Engineer: The target is a DUF3225 domain-containing protein from an unclassified Pantoea: MIMNDPKTVREITDIVKAYDKALIENDLDAINAFFLNSEEIVRYGPNENLYGAKAIAAFRAARPAGPKPRSVTAIHVIVTGKDHAIAHTEFFTPDSDKCGRQTQCWSRFPDGWKIIGAHVSYIS

The starting minibinder has 63 residues: SDELIEQVIENLARYQPSPEEQEEVFRVMRRLPFYTPEMVERIKDAYERWKANGGTLSSLSAR

The two are predicted to dock like this:
Amino acid sequence: MIMNDPKTVREITDIVKAYDKALIENDLDAINAFFLNSEEIVRYGPNENLYGAKAIAAFRAARPAGPKPRSVTAIHVIVTGKDHAIAHTEFFTPDSDKCGRQTQCWSRFPDGWKIIGAHVSYIS
Amino acid sequence: SDELIEQVIENLARYQPSPEEQEEVFRVMRRLPFYTPEMVERIKDAYERWKANGGTLSSLSAR
């Protein structure tokens, strides 16, 4: 099994940055398109557990505003083969000194890379 | 608070939920720490009024 193919690491890093841009812009269609359209995926957020693509999309509409602006301080990527990756993003928001951490599990599908699992938390 | 409600209506307008999806949005909303029950009811009422008035992003009127 190939580990950390450089082209694939760059591809995932760019997609993670595009996801972050979509969050900052509150582009609901773009955000939702990154997730696999399956009821089997799970996203754990700081305040919510979301089971399935429908719940994840509902959450994006239910938020009172788009995500607050955030400063990404690190992106850590591991790729196994050419079709699977985990990306970790570390960030800060203007209203907190606590480090935010976002983990995304990515898989390549015929129509592109999709998130199949996600977790967002803050250091307590 | 009125700006928060308007932002959520804009999100709903972009999402264009089916009736089932709409109920999922309100179910999720009630579990979030940002809303009181009163705010959720105000948002529901505002969204129903928005739909009754034509239901387009242009009807939300940005300046």
């Amino acid at each position: 099994m190939i580990m950390n193919d450089p082209k694939t690491v760059r591809e995932i890093t760019d997609i993670v940055k595009a996801y972050d841009k979509a969050l900052i812009e509150n582009d609901l269609d773009a955000i939702n398109a990154f997730f696999l359209n399956s009821e089997e995926i799970v996203r754990y957020g700081p305040n919510e557990n979301l089971y399935g693509a429908k719940a994840i999309a509902a959450f994006r509409a239910a938020r009172p505003a788009g995500p607050k602006p955030r400063s990404v301080t690190a992106i850590h990527v591991i790729v196994t083969g050419k079709d699977h990756a985990i990306a970790h993003t570390e960030f800060f928001t203007p209203d907190s000194d606590k480090c935010g951490r976002q983990t995304q599990c990515w898989s390549r599908f015929p129509d592109g890379w999709k998130i199949i699992g996600a977790h967002v938390s803050y250091i307590s | 608070s009125d700006e928060l409600i308007e932002q959520v209506i804009e999100n709903l307008a972009r999402y264009q939920p089916s009736p089932e999806e709409q109920e999922e949005v309100f179910r999720v909303m009630r579990r979030l720490p940002f809303y009181t029950p009163e705010m959720v009811e105000r948002i529901k009422d505002a969204y129903e009024r928005w739909k009754a008035n034509g239901g387009t992003l242009s009807s939300l009127s940005a300046r």

Where do they meet?

Analyst: The structures are models, and every effect on binding comes from a computed assessment of the interface rather than an experiment. The site centers on an alanine-rich target helix, including Ala58, Phe59, Ala61 and Ala62, and the following loop with Pro64. The binder covers it with its first two helices and the loop after them, also reaching target Asn26, Leu28 and Asn47.

Engineer: What does N11L/E24Y do? Binder Asn11 hydrogen-bonds to target Asn26 and the Arg63 backbone and touches Leu28 and Ala61. Binder Glu24 rests on target Ala58.

Analyst: It ranks worse than the start, with no reliable placement on the target. Leucine is close to asparagine in size, but its side chain cannot hydrogen-bond. That may explain the loss, though the tyrosine could contribute.

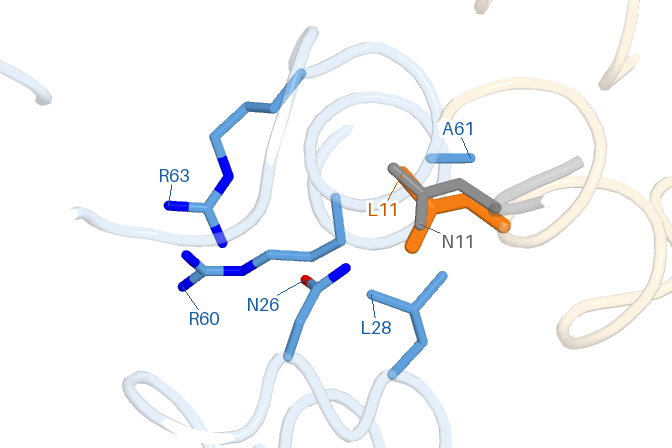
N11L overlaid on the earlier pose, with the old side chain gray, the new one orange, and target residues including Asn26 and Arg63 blue. Dashes in these pictures mark polar contacts in a single prediction; the description keeps to bonds found in a majority of the models.

Engineer: And Q7R/N11H/L32Q? Besides Asn11, it replaces binder Gln7, against target Ala65, and the binder's loop residue Leu32, against target Phe59 and Ala62.

Analyst: The predicted loss is large, and the binding mode is uncertain. Histidine may not reproduce asparagine's hydrogen-bond geometry, and glutamine may suit the nonpolar patch less than leucine. The start remains the running best.

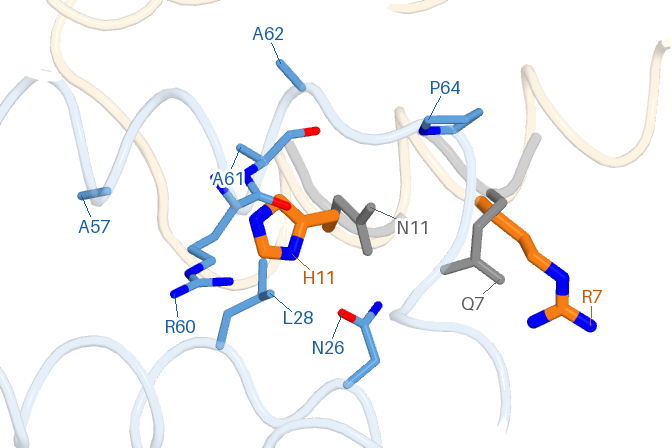
N11H and Q7R superposed on the earlier pose, near target Asn26, Ala61 and Pro64.

Engineer: R31G/W50F/T56D changes the binder's second helix, third helix and a loop, respectively. None of the old residues contacts the target steadily.

Analyst: This design ranks far better and becomes the running best. The new residues make no steady contact either, but binder Arg14 gains a hydrogen bond to the target Asn26 backbone. Binder Val28 also reaches target Ala55, while binder Leu32 leaves target Ala62. The helices may settle differently, but the contacts don't reveal which substitution matters.

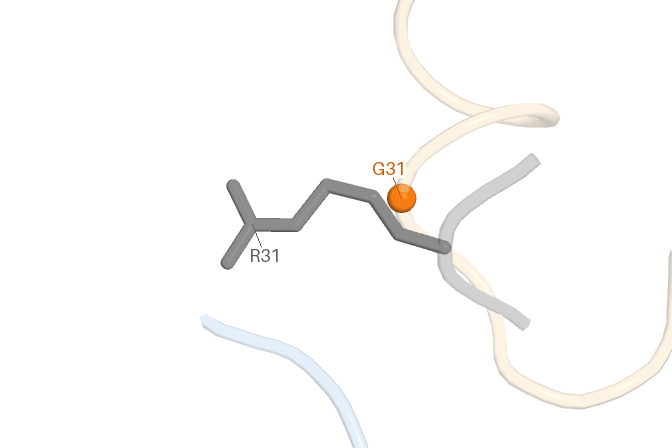
R31G, with no target residue near enough to draw.

Engineer: On that background, what about Q7R/V8I/E24K? Binder Gln7 grazes target Pro64 and Ala65, Val8 sits on target Pro64, and Glu24 lies against target Ala55 and Ala58.

Analyst: It underperforms badly in silico, and no dependable pose emerges. Extra bulk around the proline or the charge reversal on the second helix could be responsible.

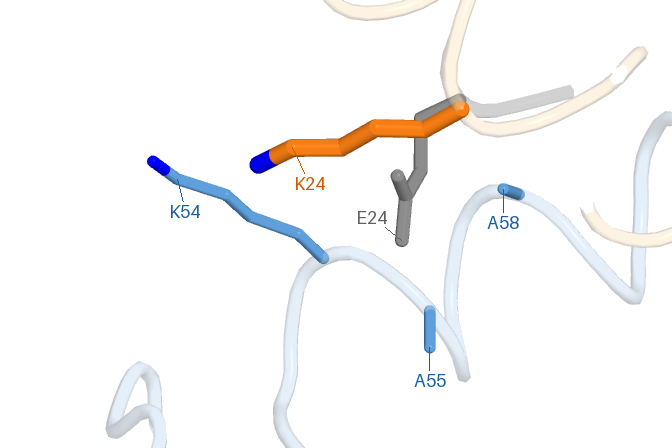
E24K laid onto the earlier pose beside target Lys54, Ala55 and Ala58.

Engineer: How does L4E/Y15H/Y35F fare? Binder Leu4 and Tyr35 touch target Pro64, and Tyr35 hydrogen-bonds to the target Ala62 backbone. Binder Tyr15 covers target Ala57 and Ala61.

Analyst: It is predicted to destabilize the complex strongly. Binder Glu4 and Phe35 still meet the proline, but His15 only brushes target Leu28, Asp29 and Ala61. The tyrosine's hydrogen bond disappears with its hydroxyl, and binder Arg14 loses its bond too. Lost hydrogen bonds and thinner packing probably both contribute.

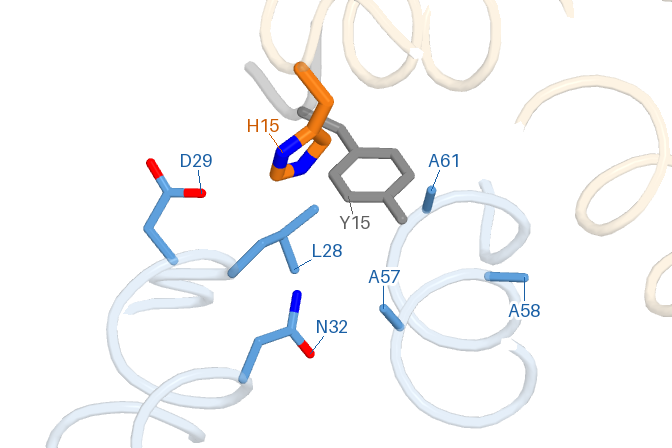
Y15H among target Leu28, Asp29, Ala57 and Ala61.

Engineer: Consider V25M/M29Y in the binder's second helix. Both old residues touch target Ala62, and Val25 also meets target Ala58.

Analyst: That gives a large predicted loss, without a trustworthy pose. Alanines let a partner helix come very close, so larger side chains plausibly force the two apart.

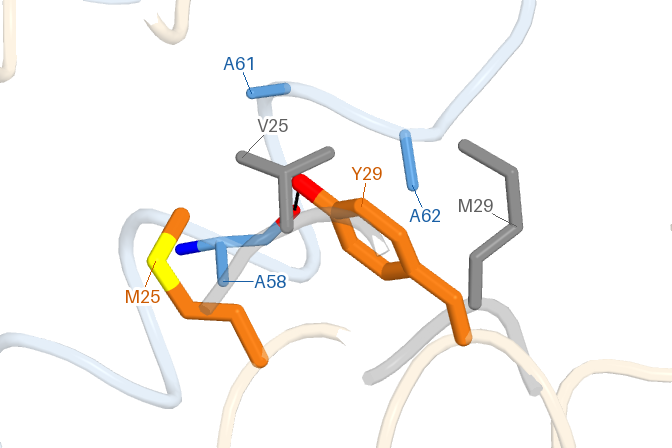
V25M and M29Y with target Ala58, Ala61 and Ala62.

Engineer: What about V25K/Y35W? It replaces that same valine and the loop tyrosine bonded to the target Ala62 backbone.

Analyst: It ranks far worse, and its placement is unresolved. Lysine would bring charge onto nonpolar alanines, while tryptophan is larger than tyrosine and lacks the hydroxyl. Either could hurt.

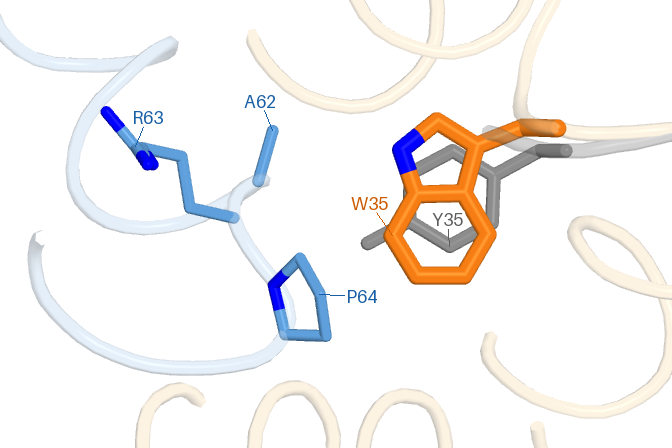
Y35W overlaid on the earlier pose by target Ala62, Arg63 and Pro64.

Engineer: In L12Y/R14Y/R27E, binder Leu12 and Arg27 lightly touch target Ala61 and Ala55, respectively, and Arg14 bonds to the target Asn26 backbone. What happens?

Analyst: The combination is predicted to be strongly deleterious. No pose is reliable enough to read contacts from, but tyrosine may be unable to replace arginine's long, flexible reach to that backbone.

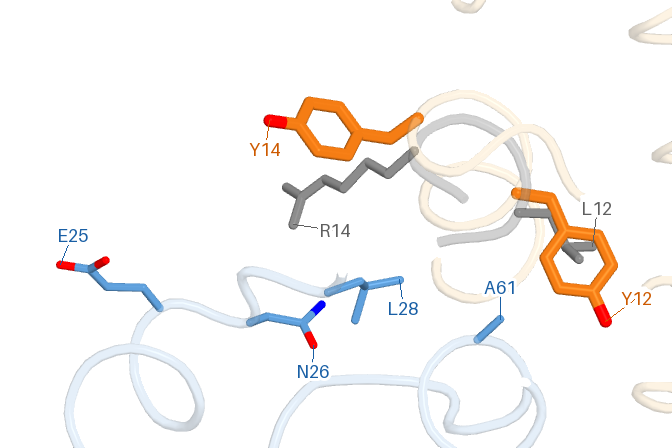
R14Y and L12Y superposed on the earlier pose, with target Asn26, Leu28 and Ala61.

Engineer: And L4M/R27W? Binder Leu4 lies on target Pro64, while Arg27 just skims target Ala55.

Analyst: It underperforms the running best in silico. Binder Met4 keeps the proline contact, and Trp27 finds no steady partner. Binder Asn11 gains a bond to the target Ala65 backbone and Val25 reaches target Ala61, while Glu24 loses target Ala55. These mixed changes don't explain the result.

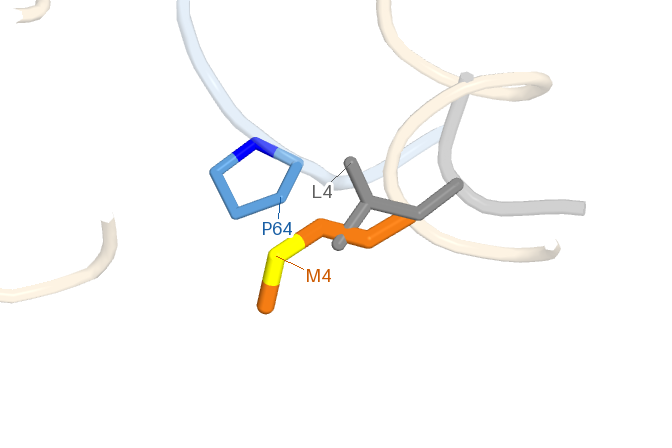
L4M beside target Pro64.

Engineer: L12V/Y15Q/Y35E changes binder Leu12, at the edge of target Ala61, and both interface tyrosines, which cover target Ala57, Ala61 and Pro64 and bond to the Ala62 backbone.

Analyst: A large loss is predicted, with no well-defined binding mode. Swapping broad rings for flexible polar chains probably sacrifices packing on this nonpolar surface.

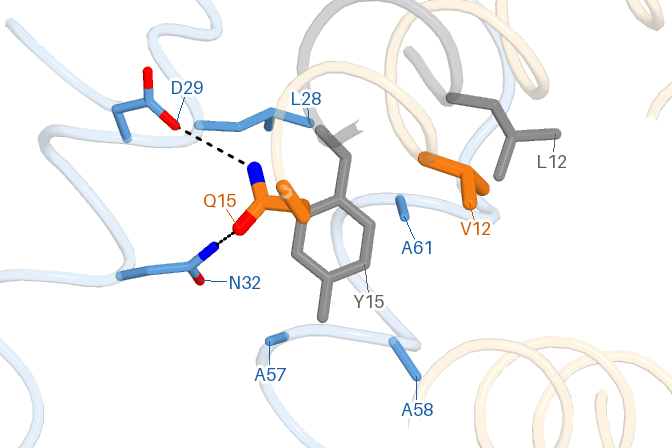
Y15Q and L12V near target Leu28, Ala57 and Ala61.

Engineer: How about V28W/F34Y? Binder Val28 sits against target Ala55 and Phe59, and binder Phe34 grazes target Asn47.

Analyst: This design ranks far worse and cannot be placed with confidence. Tryptophan may be too large for the valine's space, although its effect isn't separated from the added hydroxyl's.

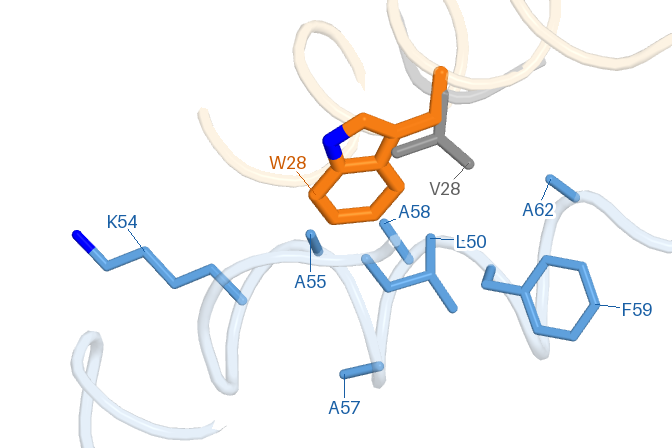
V28W laid onto the earlier pose among target Ala55, Ala58 and Phe59.

Engineer: Q7N/L12E alters light contacts from the binder's first helix: Gln7 with target Pro64 and Ala65, and Leu12 with target Ala61.

Analyst: It is predicted to destabilize the complex greatly, and the pose is uncertain. Such faint contacts hardly account for that. Perhaps Leu12 supports the binder's own fold, where a charge would be costly.

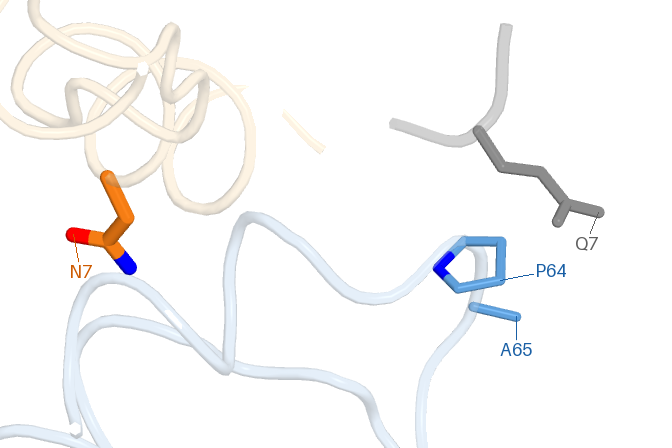
Q7N overlaid on the earlier pose near target Pro64 and Ala65.

Engineer: What of L4R/E24T/Y35D? Binder Leu4 and Tyr35 contact target Pro64, Tyr35 bonds to target Ala62, and Glu24 meets target Ala55 and Ala58.

Analyst: It underperforms by a wide margin in silico, with no convincing pose. Charged groups likely make poor partners for the proline ring, and aspartate is too short to stand in for tyrosine.

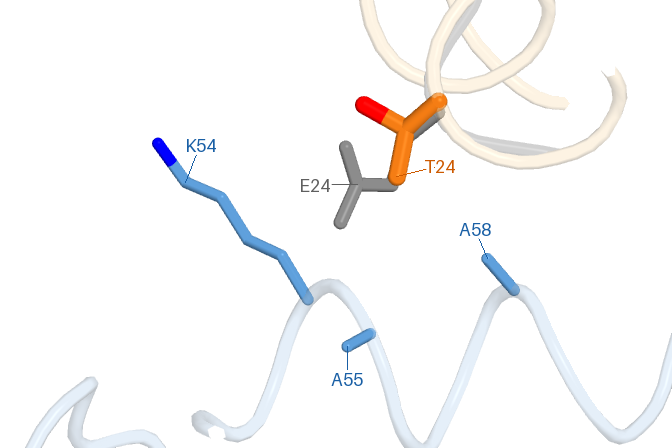
E24T superposed on the earlier pose by target Lys54, Ala55 and Ala58.

Engineer: And E10A/R14K, in the first helix? Binder Glu10 has no steady target contact, and Arg14 bonds to the target Asn26 backbone.

Analyst: The pair is predicted to be beneficial and joins the running best. Binder Lys14 keeps the bond and adds contact with target Leu28, Ala10 has no steady partner, and Val28 loses target Ala55. Lysine remains a flexible donor, and alanine favors helices, so either substitution might help.

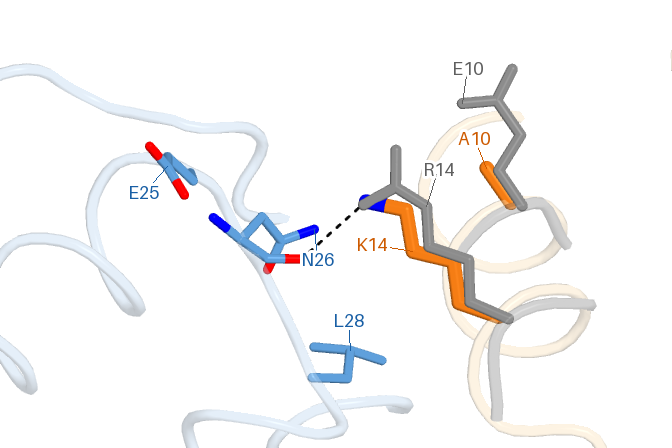
R14K and E10A with target Glu25, Asn26 and Leu28.

Engineer: From there, Q16K/F34Q changes two binder loop residues. Gln16 makes no steady target contact, while Phe34 now rests on target Asn47.

Analyst: It brings a predicted gain and is carried forward. Neither new residue holds a target contact. Binder Asn11 trades packing on target Ala61 for a bond to its backbone and now touches target Arg63 and Pro64, while binder Tyr15 loses target Ala57. The benefit may come indirectly, through better seating of Asn11.

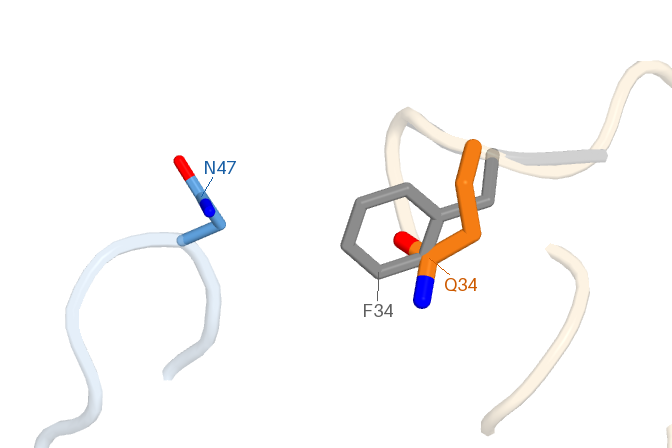
F34Q with target Asn47.

Engineer: What does V25I/L60I do? Binder Val25 touches target Ala58 and Ala62, and the binder's loop residue Leu60 has no steady target contact.

Analyst: It ranks worse, so the running best stands. Binder Ile25 adds target Ala61 and Tyr15 reaches target Leu28, but Lys14 loses its bond to target Asn26. Even a little extra bulk may shift the binder, though L60I could also matter.

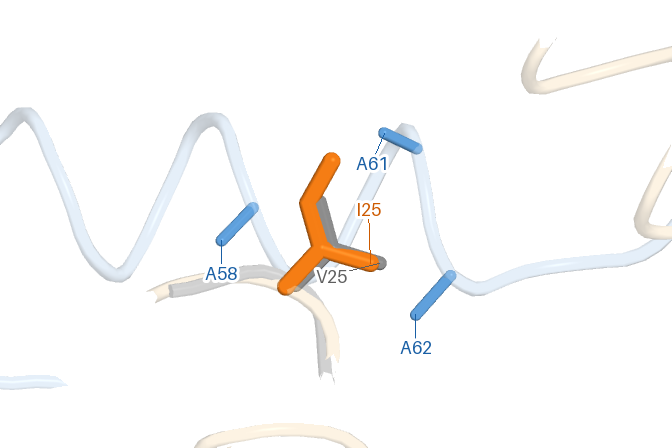
V25I against target Ala58, Ala61 and Ala62.

Engineer: Which design is best overall?

Analyst: The one carrying E10A/R14K/Q16K/R31G/F34Q/W50F/T56D, which ranks far better than the start and has a confidently predicted interface: SDELIEQVIANLAKYKPSPEEQEEVFRVMRGLPQYTPEMVERIKDAYERFKANGGDLSSLSAR

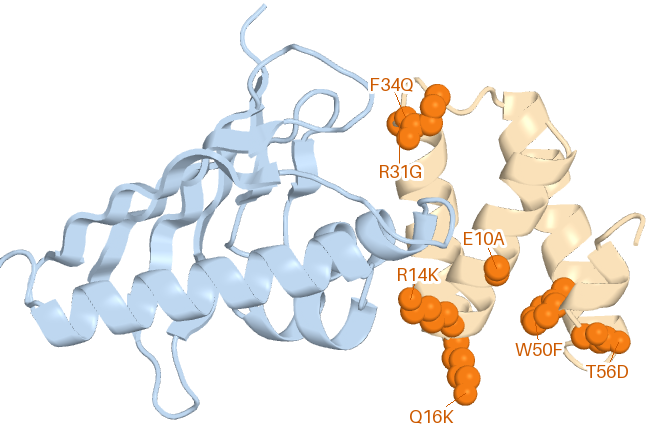
The final complex, with the target pale blue, the binder pale orange and side chains that differ from the start as orange spheres.

Engineer: So what does this target want from a binder?

Analyst: The predictions favor a close nonpolar fit, pinned by hydrogen bonds mostly to the target's backbone. Binder Asn11 bonds to target Asn26 and the backbones of Arg60, Ala61 and Arg63. A flexible donor, Lys14, reaches the target Asn26 backbone, Tyr35 bonds to that of Ala62, and the Gln7 backbone pairs with that of target Ala65.

For packing, they favor binder Leu4 and Val8 on target Pro64, and the Tyr15 ring on target Ala61. Compact binder Val25 and Val28, with Glu24, Met29 and Leu32, cover the target's alanines and Phe59.

Designs that add bulk or charge at these packing positions, or replace Asn11 or either interface tyrosine, rank worse, though no substitution appears alone. The predicted gains come from keeping that core while changing peripheral positions and retaining a donor at binder position 14.